# Side-chain swaps in a minibinder against a GatB/YqeY protein

An arginine with methionines for neighbours marks this site on the GatB/YqeY domain-containing protein from Colwelliaceae, placing a positive charge beside flexible, oily side chains on a largely helical surface. The binder is a helical miniprotein of 91 residues. All structures here are models, and every effect on binding is a computed estimate that no experiment has tested.

Target sequence: MSLLIQLKDEMKVAMRAKDTIRLGVIRMAISSIDEVVRLQKSEATDEDILAVLTKMVKQRKESIKMFHEGGREELAEKEAAEIVALNFFMPQPLTAEEIQVLIGNAITNSGAASMADMGKVMAILKPVMQGKADMGAVSGQVRAGLQKL

Starting binder: SDLEEIKRLASPEILRYFEALLEQYPPELREEVIRVFLEGARLRAEHPDPEDIRREYKKIRKKALKKLKPDKPEVFIIVRDVGLILGVGGQ

Predicted complex (target, then binder):
């Protein structure tokens, strides 16, 4: 099932449930996707759609920080609810536990023995973790794991 | 009127999204939503180059951030949401 179909289906669900926050943010996502299609003159891929959703999440995280600093916690809560609604359509981030397991397996299975093997380990991890983890933070954890050998 | 100009500049699809956006805001903010939307729609209509549009709208967003008052933080959200609907937002 394509991501666009999921968005349209969830819009109908939100409408029936009278979930105004979820309905509003899904409508905005679809509007942005329609504009991408118009500009590129081709159908939106799931990658195009994920880019739109990622941008919307980033913008809302910026707003939350600003509202916290301005003492407007009720507005920050509304923005957080919109992020939850958007994350429903996005890949789940890896937990810290899942990241540690993947790093340990990559070091063991690659035969990595030192910092010289850093690139080999990261090449194994990148395809599995891309889009699901902060690769800068993963890099630091891999370095720490290799230094313990 | 501002509404009549918006209806002239915006496609039927964009008008539906604009009307839905107005419903999200209390009546006292709807004038501001209309004003910001018209500014973005004119910018979109006047500039053929998407990079020029994004650059000019970024100035509108920056201005809104500098004039943010404790009683009107919603203006930042309005500029963001309008930018998404019109496809003119830089972020």

The arginine is target R60. The binder's fifth helix lies across it, reaching from target M66 and F67 to target M28 and S31, while its second and third helices meet target D34 and E35. Each design is compared with its parent, the best design up to that point, and swaps carry forward only when a design becomes the new parent.

1. What does R80→Q do in the binder's fifth helix? Predicted affinity falls. Binder R80 lies against target Q59 and R60, hydrogen-bonds to S63 and forms a salt bridge with E79. The variant cannot be placed reliably, but the shorter, neutral glutamine probably gives up more than it saves in repulsion from target R60.

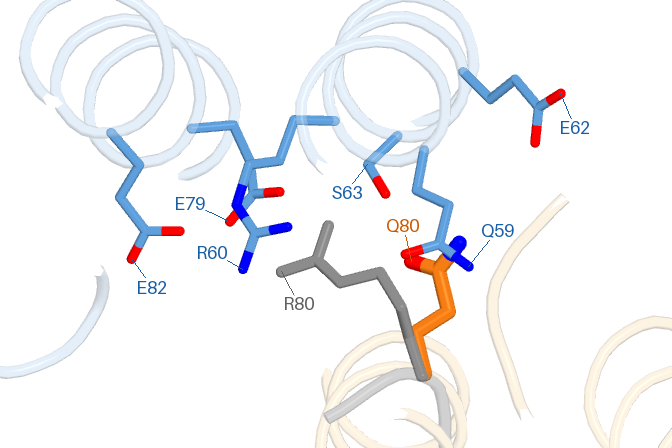
R80→Q laid onto the parent's pose near target Q59, R60, S63 and E79, with the old side chain gray, the new one orange and target residues blue. Dashes in these pictures mark polar contacts in a single prediction; the text follows the consensus of the predictions, so the two can differ.

2. How does L65→Q/D81→Y fare? It ranks worse. In the parent, binder L65 only grazes target M66, whereas binder D81 rests on target M28 and pairs with R60. No trustworthy pose emerges for the variant. Losing that salt bridge is a plausible cause, though the swaps are not separated.

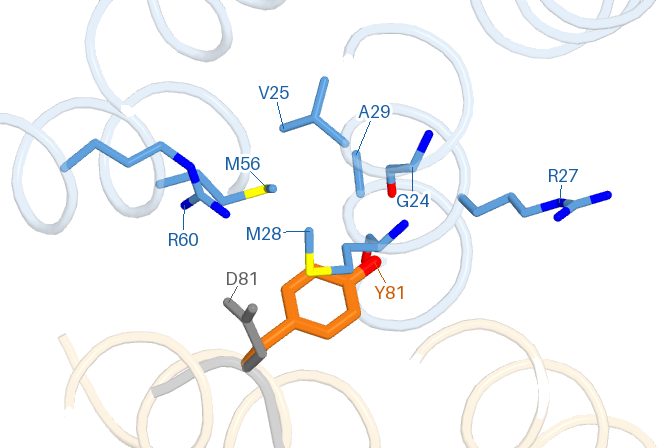
D81→Y laid onto the parent's pose, near target M28, M56 and R60.

3. What follows from L84→N, further along the fifth helix? The result is a predicted gain, and this design becomes the parent. Leucine simply leans on target M56. Asparagine keeps that contact, adds target M28, hydrogen-bonds to Q59 and R60, and makes a backbone hydrogen bond with S32. A small amide seems to suit a spot where polar groups lie among the methionines.

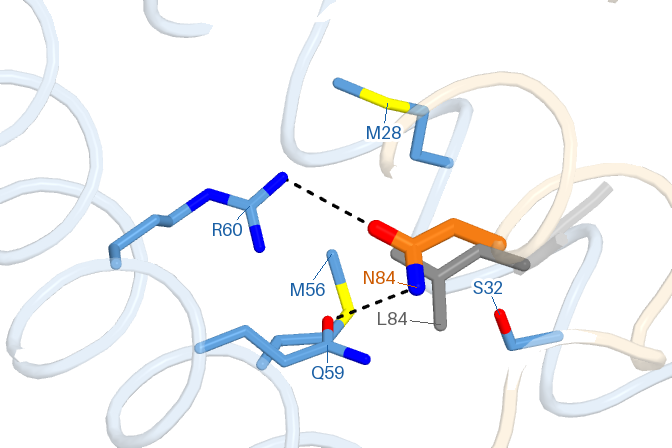
L84→N among target M28, S32, M56, Q59 and R60.

4. What happens with F76→Y/I85→H? Predicted affinity falls sharply. Binder F76 had covered target S63 and M66, and binder I85 had met target M28, with a backbone hydrogen bond to S31. The variant has no dependable pose. Both swaps add polarity next to a methionine, which may be costly, but neither can be blamed alone.

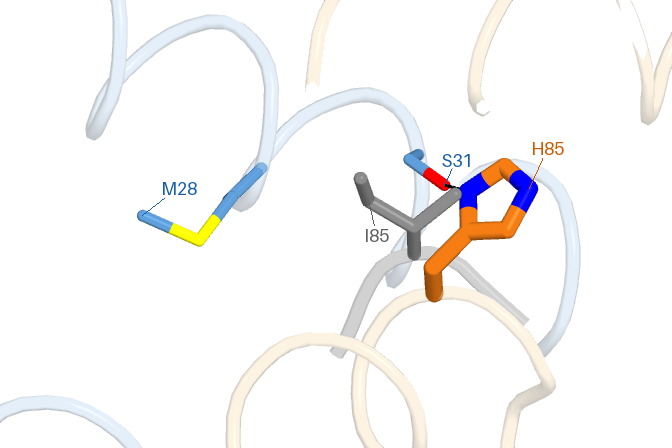
I85→H beside target M28 and S31.

5. How does L86→Y/G90→L, near the binder's C-terminus, compare? It ranks about the same, so the parent stays. Tyrosine skims target E35 just as leucine did, and binder L90 lacks even glycine's faint touch on target K55. Elsewhere, binder I77 gains target L75 while binder P73 loses target R72. Both swapped positions appear peripheral.

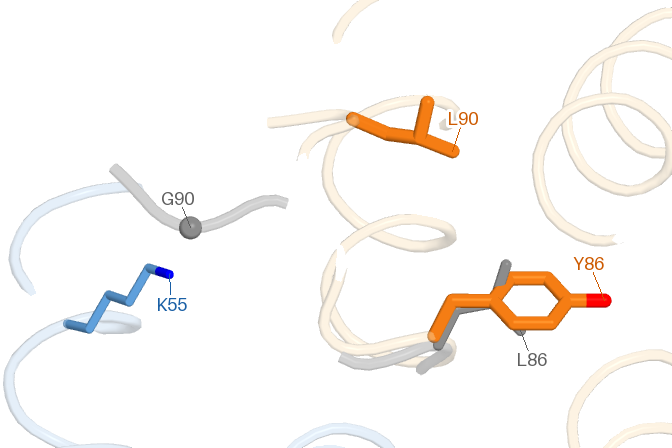
L86→Y/G90→L, shown with target K55.

6. What comes of I14→K/V88→I? The modelled interaction gets stronger, and both swaps enter the new parent. In the second helix, binder I14 hardly reached target E35. Lysine lies along that glutamate, forms a salt bridge with it and hydrogen-bonds to the side chain and backbone of target S31, although binder A20 loses target R27. Binder loop position 88 makes no lasting contact either way, so lysine is the likelier contributor.

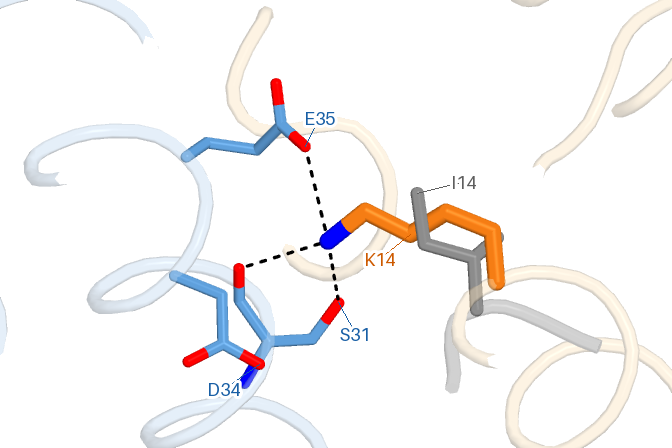
I14→K near target S31, D34 and E35.

7. What is the effect of R44→Y in the third helix? It is predicted to be tolerated, with no gain to carry forward. Arginine paired with target E35 but sat near the positive R38; tyrosine rests against E35 and hydrogen-bonds to it. Binder K14 loses its hold on that glutamate, while binder A20 regains target R27. These changes apparently balance.

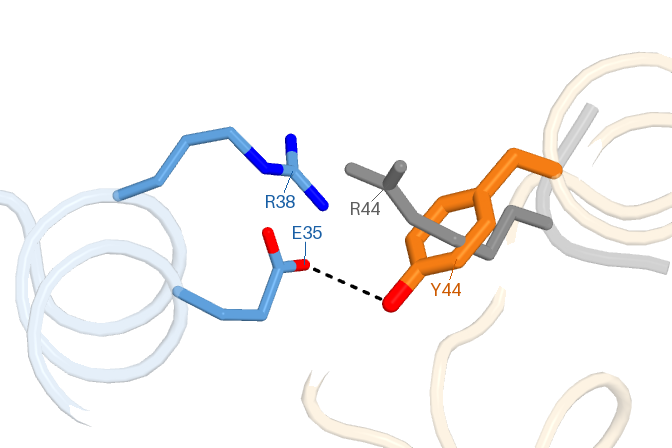
R44→Y beside target E35 and R38.

8. Where does P73→R/R80→Q rank? Far worse than the parent. Binder P73 had nestled against target F67, R72 and L75, and binder R80 had bonded to target S63 and E79. The new pose is too uncertain to interpret. R80→Q was already a predicted loss alone, and an arginine near target R72 may add repulsion.

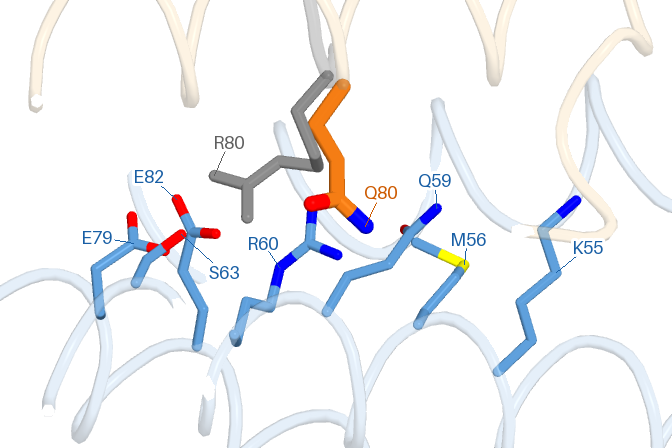
R80→Q laid onto the parent's pose, near target Q59, R60, S63 and E79.

9. What does E74→Q do at the start of the fifth helix? Predicted affinity holds about level, and the parent is kept. The salt bridge to target R72 disappears, leaving glutamine brushing target L75, and binder P50 slips off target L39. That charge pair seems to be worth little, as is common where water competes for charged groups.

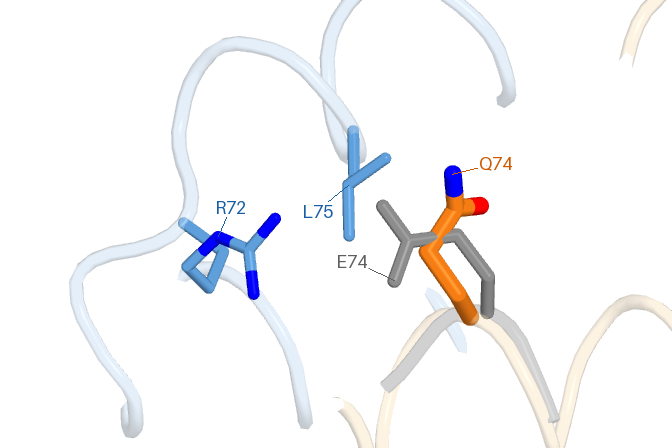
E74→Q near target R72 and L75.

10. How does R44→E/L68→K turn out? It brings a large predicted loss. Binder position 44 loses its salt bridge to target E35, and loop position 68 loses most of its contact with target M66. Binder K14 also gives up its hydrogen bonds to target S31, though binder Y17 gains target D34. Repulsion between glutamates and poorer hydrophobic packing could both contribute.

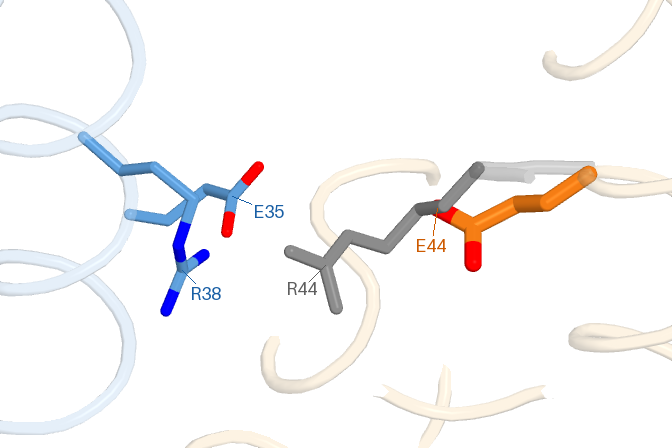
R44→E with target E35 and R38.

11. What about K14→Y? The modelled interaction gets weaker. Tyrosine offers a hydrogen bond to target E35 in place of lysine's salt bridge and packing there, and the bonds to target S31 vanish. This isolated swap suggests that a flexible, positive side chain serves the serine and glutamate together better than a rigid ring does.

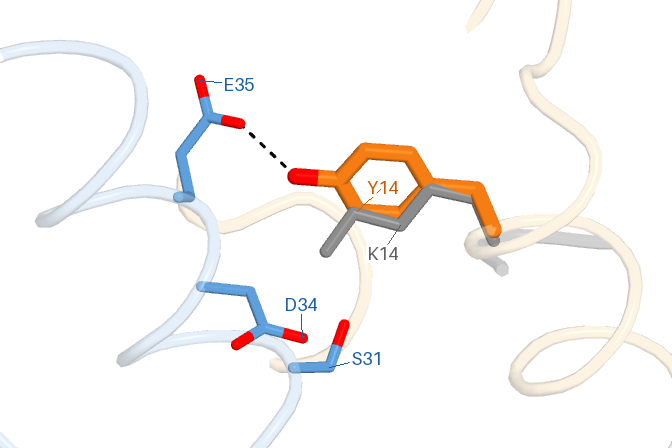
K14→Y near target S31, D34 and E35.

12. What results from P50→V/N84→V? Predicted affinity drops steeply. Binder V50, in the fourth helix, loses proline's contact with target L39. Binder V84 touches target M28 and S32 but lacks asparagine's hydrogen bonds, and binder K14 lets go of target S31. Together with design 3, this points toward a need for polar bonding at position 84, although removing the proline may also matter.

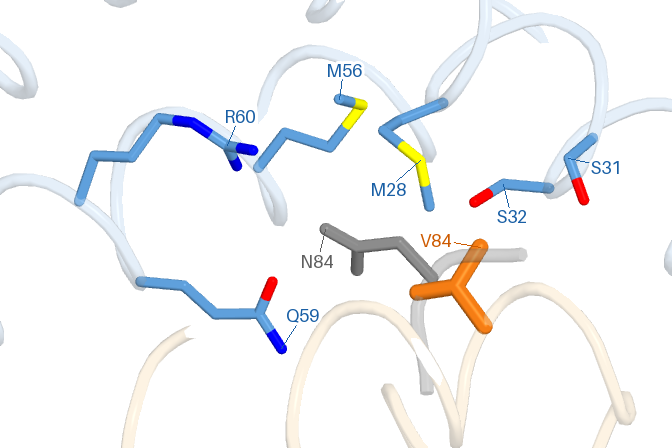
N84→V among target M28, S32, M56, Q59 and R60.

13. How does the binder respond to F76→R/I85→F? The pair is predicted to be severely damaging. The binder adopts a different pose: its R76 finds no stable partner where phenylalanine met target M66, and its F85 merely grazes that methionine, having left target M28 and S31. Either charge at 76 or bulk at 85 could upset the original fit.

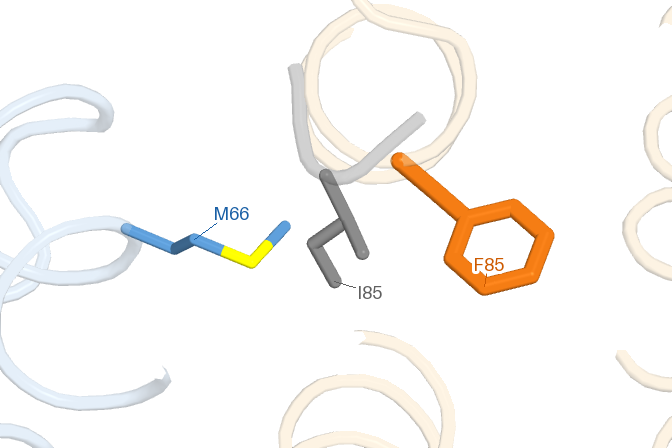
I85→F near target M66, with the old binder laid onto the new pose.

14. What does I77→R/D81→E bring? A large predicted loss. Binder R77 keeps isoleucine's contact with target F67 and adds salt bridges to E79 and E82, but approaches the positive K78. Binder E81 retains target M28 and R60 while nearing the negative E82, and binder K14 loses its bonds to target S31. Repulsion and disturbance elsewhere may outweigh the added salt bridges.

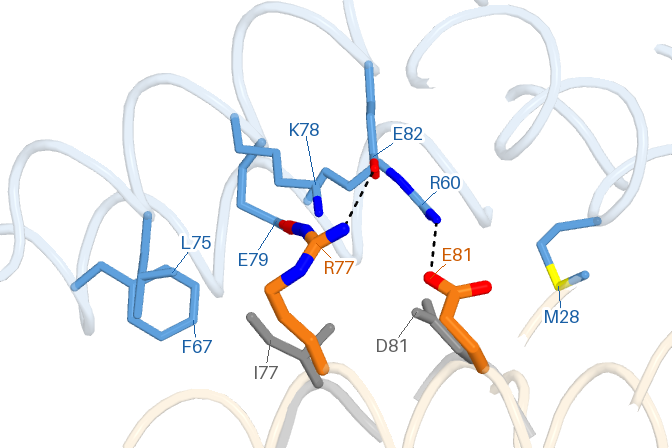
I77→R/D81→E with target M28, R60, F67, K78, E79 and E82.

15. How does Y17→Q/R44→W compare with the parent? It ranks worse. Binder Y17 lay against target R27 and S31; glutamine keeps R27 and hydrogen-bonds to S31 and the backbone of M28. Tryptophan trades the salt bridge with target E35 for packing against E35 and L39. Binder E13 gains a salt bridge to target R27, but binder K14 again loses target S31, perhaps through competition with the glutamine.

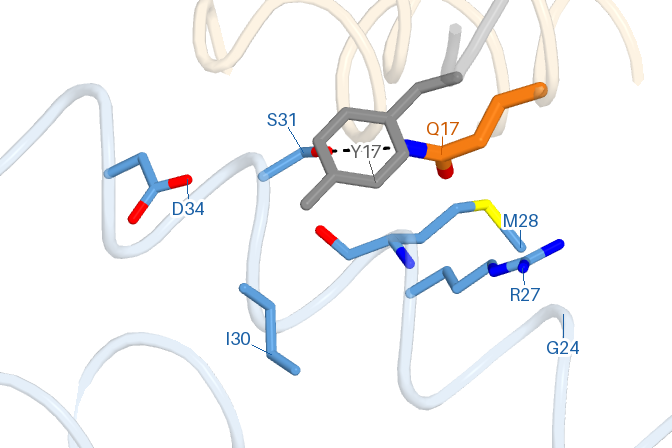
Y17→Q near target R27, M28 and S31.

16. What happens with A41→L/P73→F? Predicted affinity rises greatly, and both swaps pass into the new parent. Proline touched target F67, R72 and L75, whereas phenylalanine spreads across M66, F67, G70 and R72. Binder P70 now meets target G70, and binder F76 adds target S63 and F67. Fuller coverage of this hydrophobic patch is the likely reason. Binder position 41 stays out of steady contact, though leucine could help within the fold.

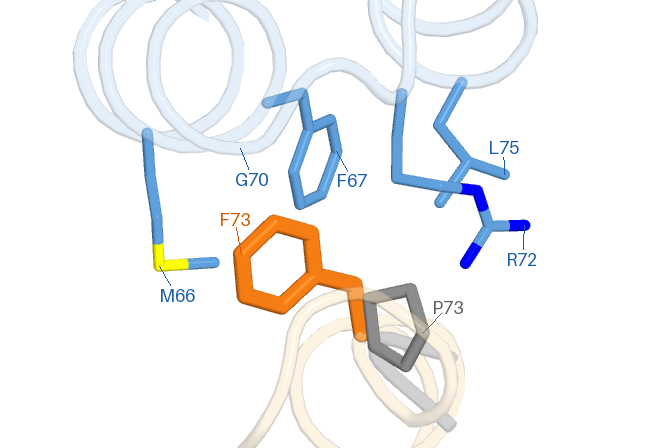
P73→F with target M66, F67, G70, R72 and L75.

17. Where does Y17→D/I85→L land? About level with the parent, which is retained. Aspartate replaces tyrosine's packing with a hydrogen bond to target S31, close to the like-charged D34. Leucine keeps the backbone bond to target S31 and shifts its packing from M28 to that serine. Binder P70 loses its contacts while binder D71 pairs with target R72. The small gains and losses seem to cancel.

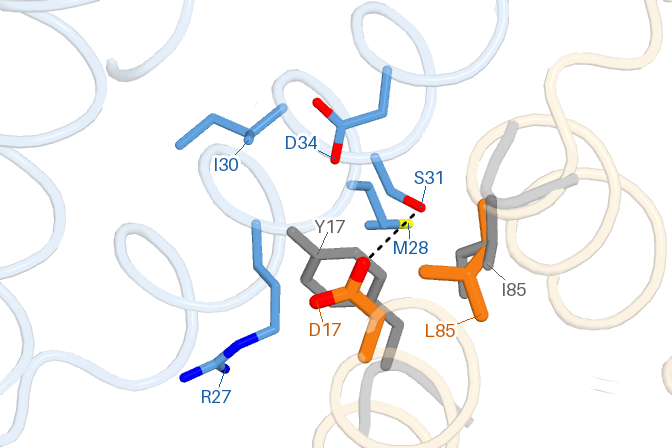
Y17→D/I85→L near target R27, M28, S31 and D34.

18. What does Q91→N do at the binder's C-terminus? The ranking is essentially unchanged, and the swap is not kept. Glutamine only flicks against target K55, and the shorter asparagine has no persistent partner, so there was probably little to lose.

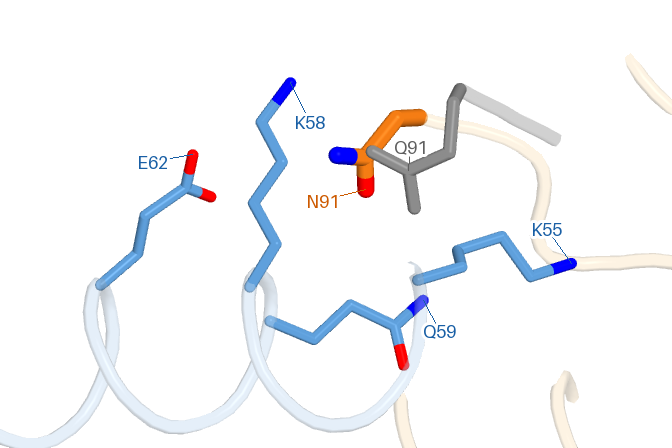
Q91→N with target K55, K58, Q59 and E62.

19. How does Y17→L/R44→N fare? It is predicted to be tolerated, without displacing the parent. Leucine keeps target R27 but not S31, and asparagine gives up the salt bridge, only skirting target E35 and R38. Binder P70 also loses target G70 and R72. Neither the ring at binder position 17 nor the charge at 44 appears essential.

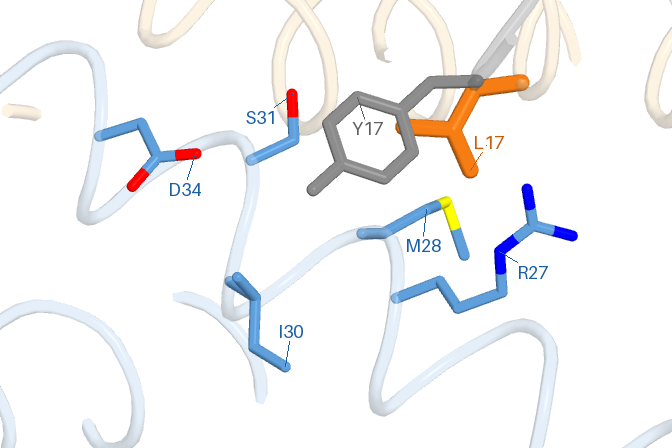
Y17→L near target R27, S31 and D34.

The best design overall is design 16, which carries I14→K/A41→L/P73→F/L84→N/V88→I. It ranks far better than the start, and its interface is predicted with confidence.

Final binder: SDLEEIKRLASPEKLRYFEALLEQYPPELREEVIRVFLEGLRLRAEHPDPEDIRREYKKIRKKALKKLKPDKFEVFIIVRDVGNILGIGGQ

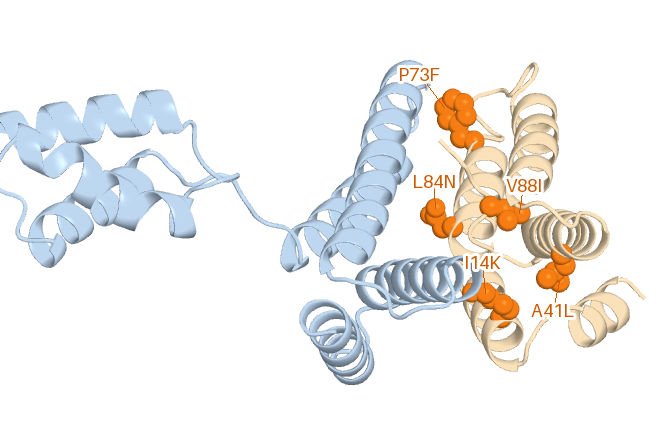
The whole final complex, with the target pale blue, the binder pale orange and side chains that differ from the start as orange spheres.

The predictions favor a binder whose fifth helix carries the interface. At one end, they favor hydrophobic side chains, binder F73, F76 and I77, over target M66, F67 and L75. In the middle they favor polar partners: binder R80 reaching target S63 and E79, binder D81 pairing with target R60, and the small amide of binder N84 bonding to target Q59 and R60. At binder position 85, an aliphatic isoleucine or leucine fits beside target M28 and S31. From the second helix, they favor binder K14, whose hydrogen bonds to target S31 disappear in several designs that rank worse. Single swaps support the choices at 14, 80 and 84, while the others rest on paired swaps and contacts.

Binder positions 17, 44, 74, 86, 90 and 91 accept some variation with little predicted change. The models disfavor glutamine at 80, tyrosine at 14 and nonpolar side chains at 84. Paired swaps also caution against an acid at 44 facing target E35, arginine at 73, 76 or 77, larger residues at 81 and aromatic rings at 85.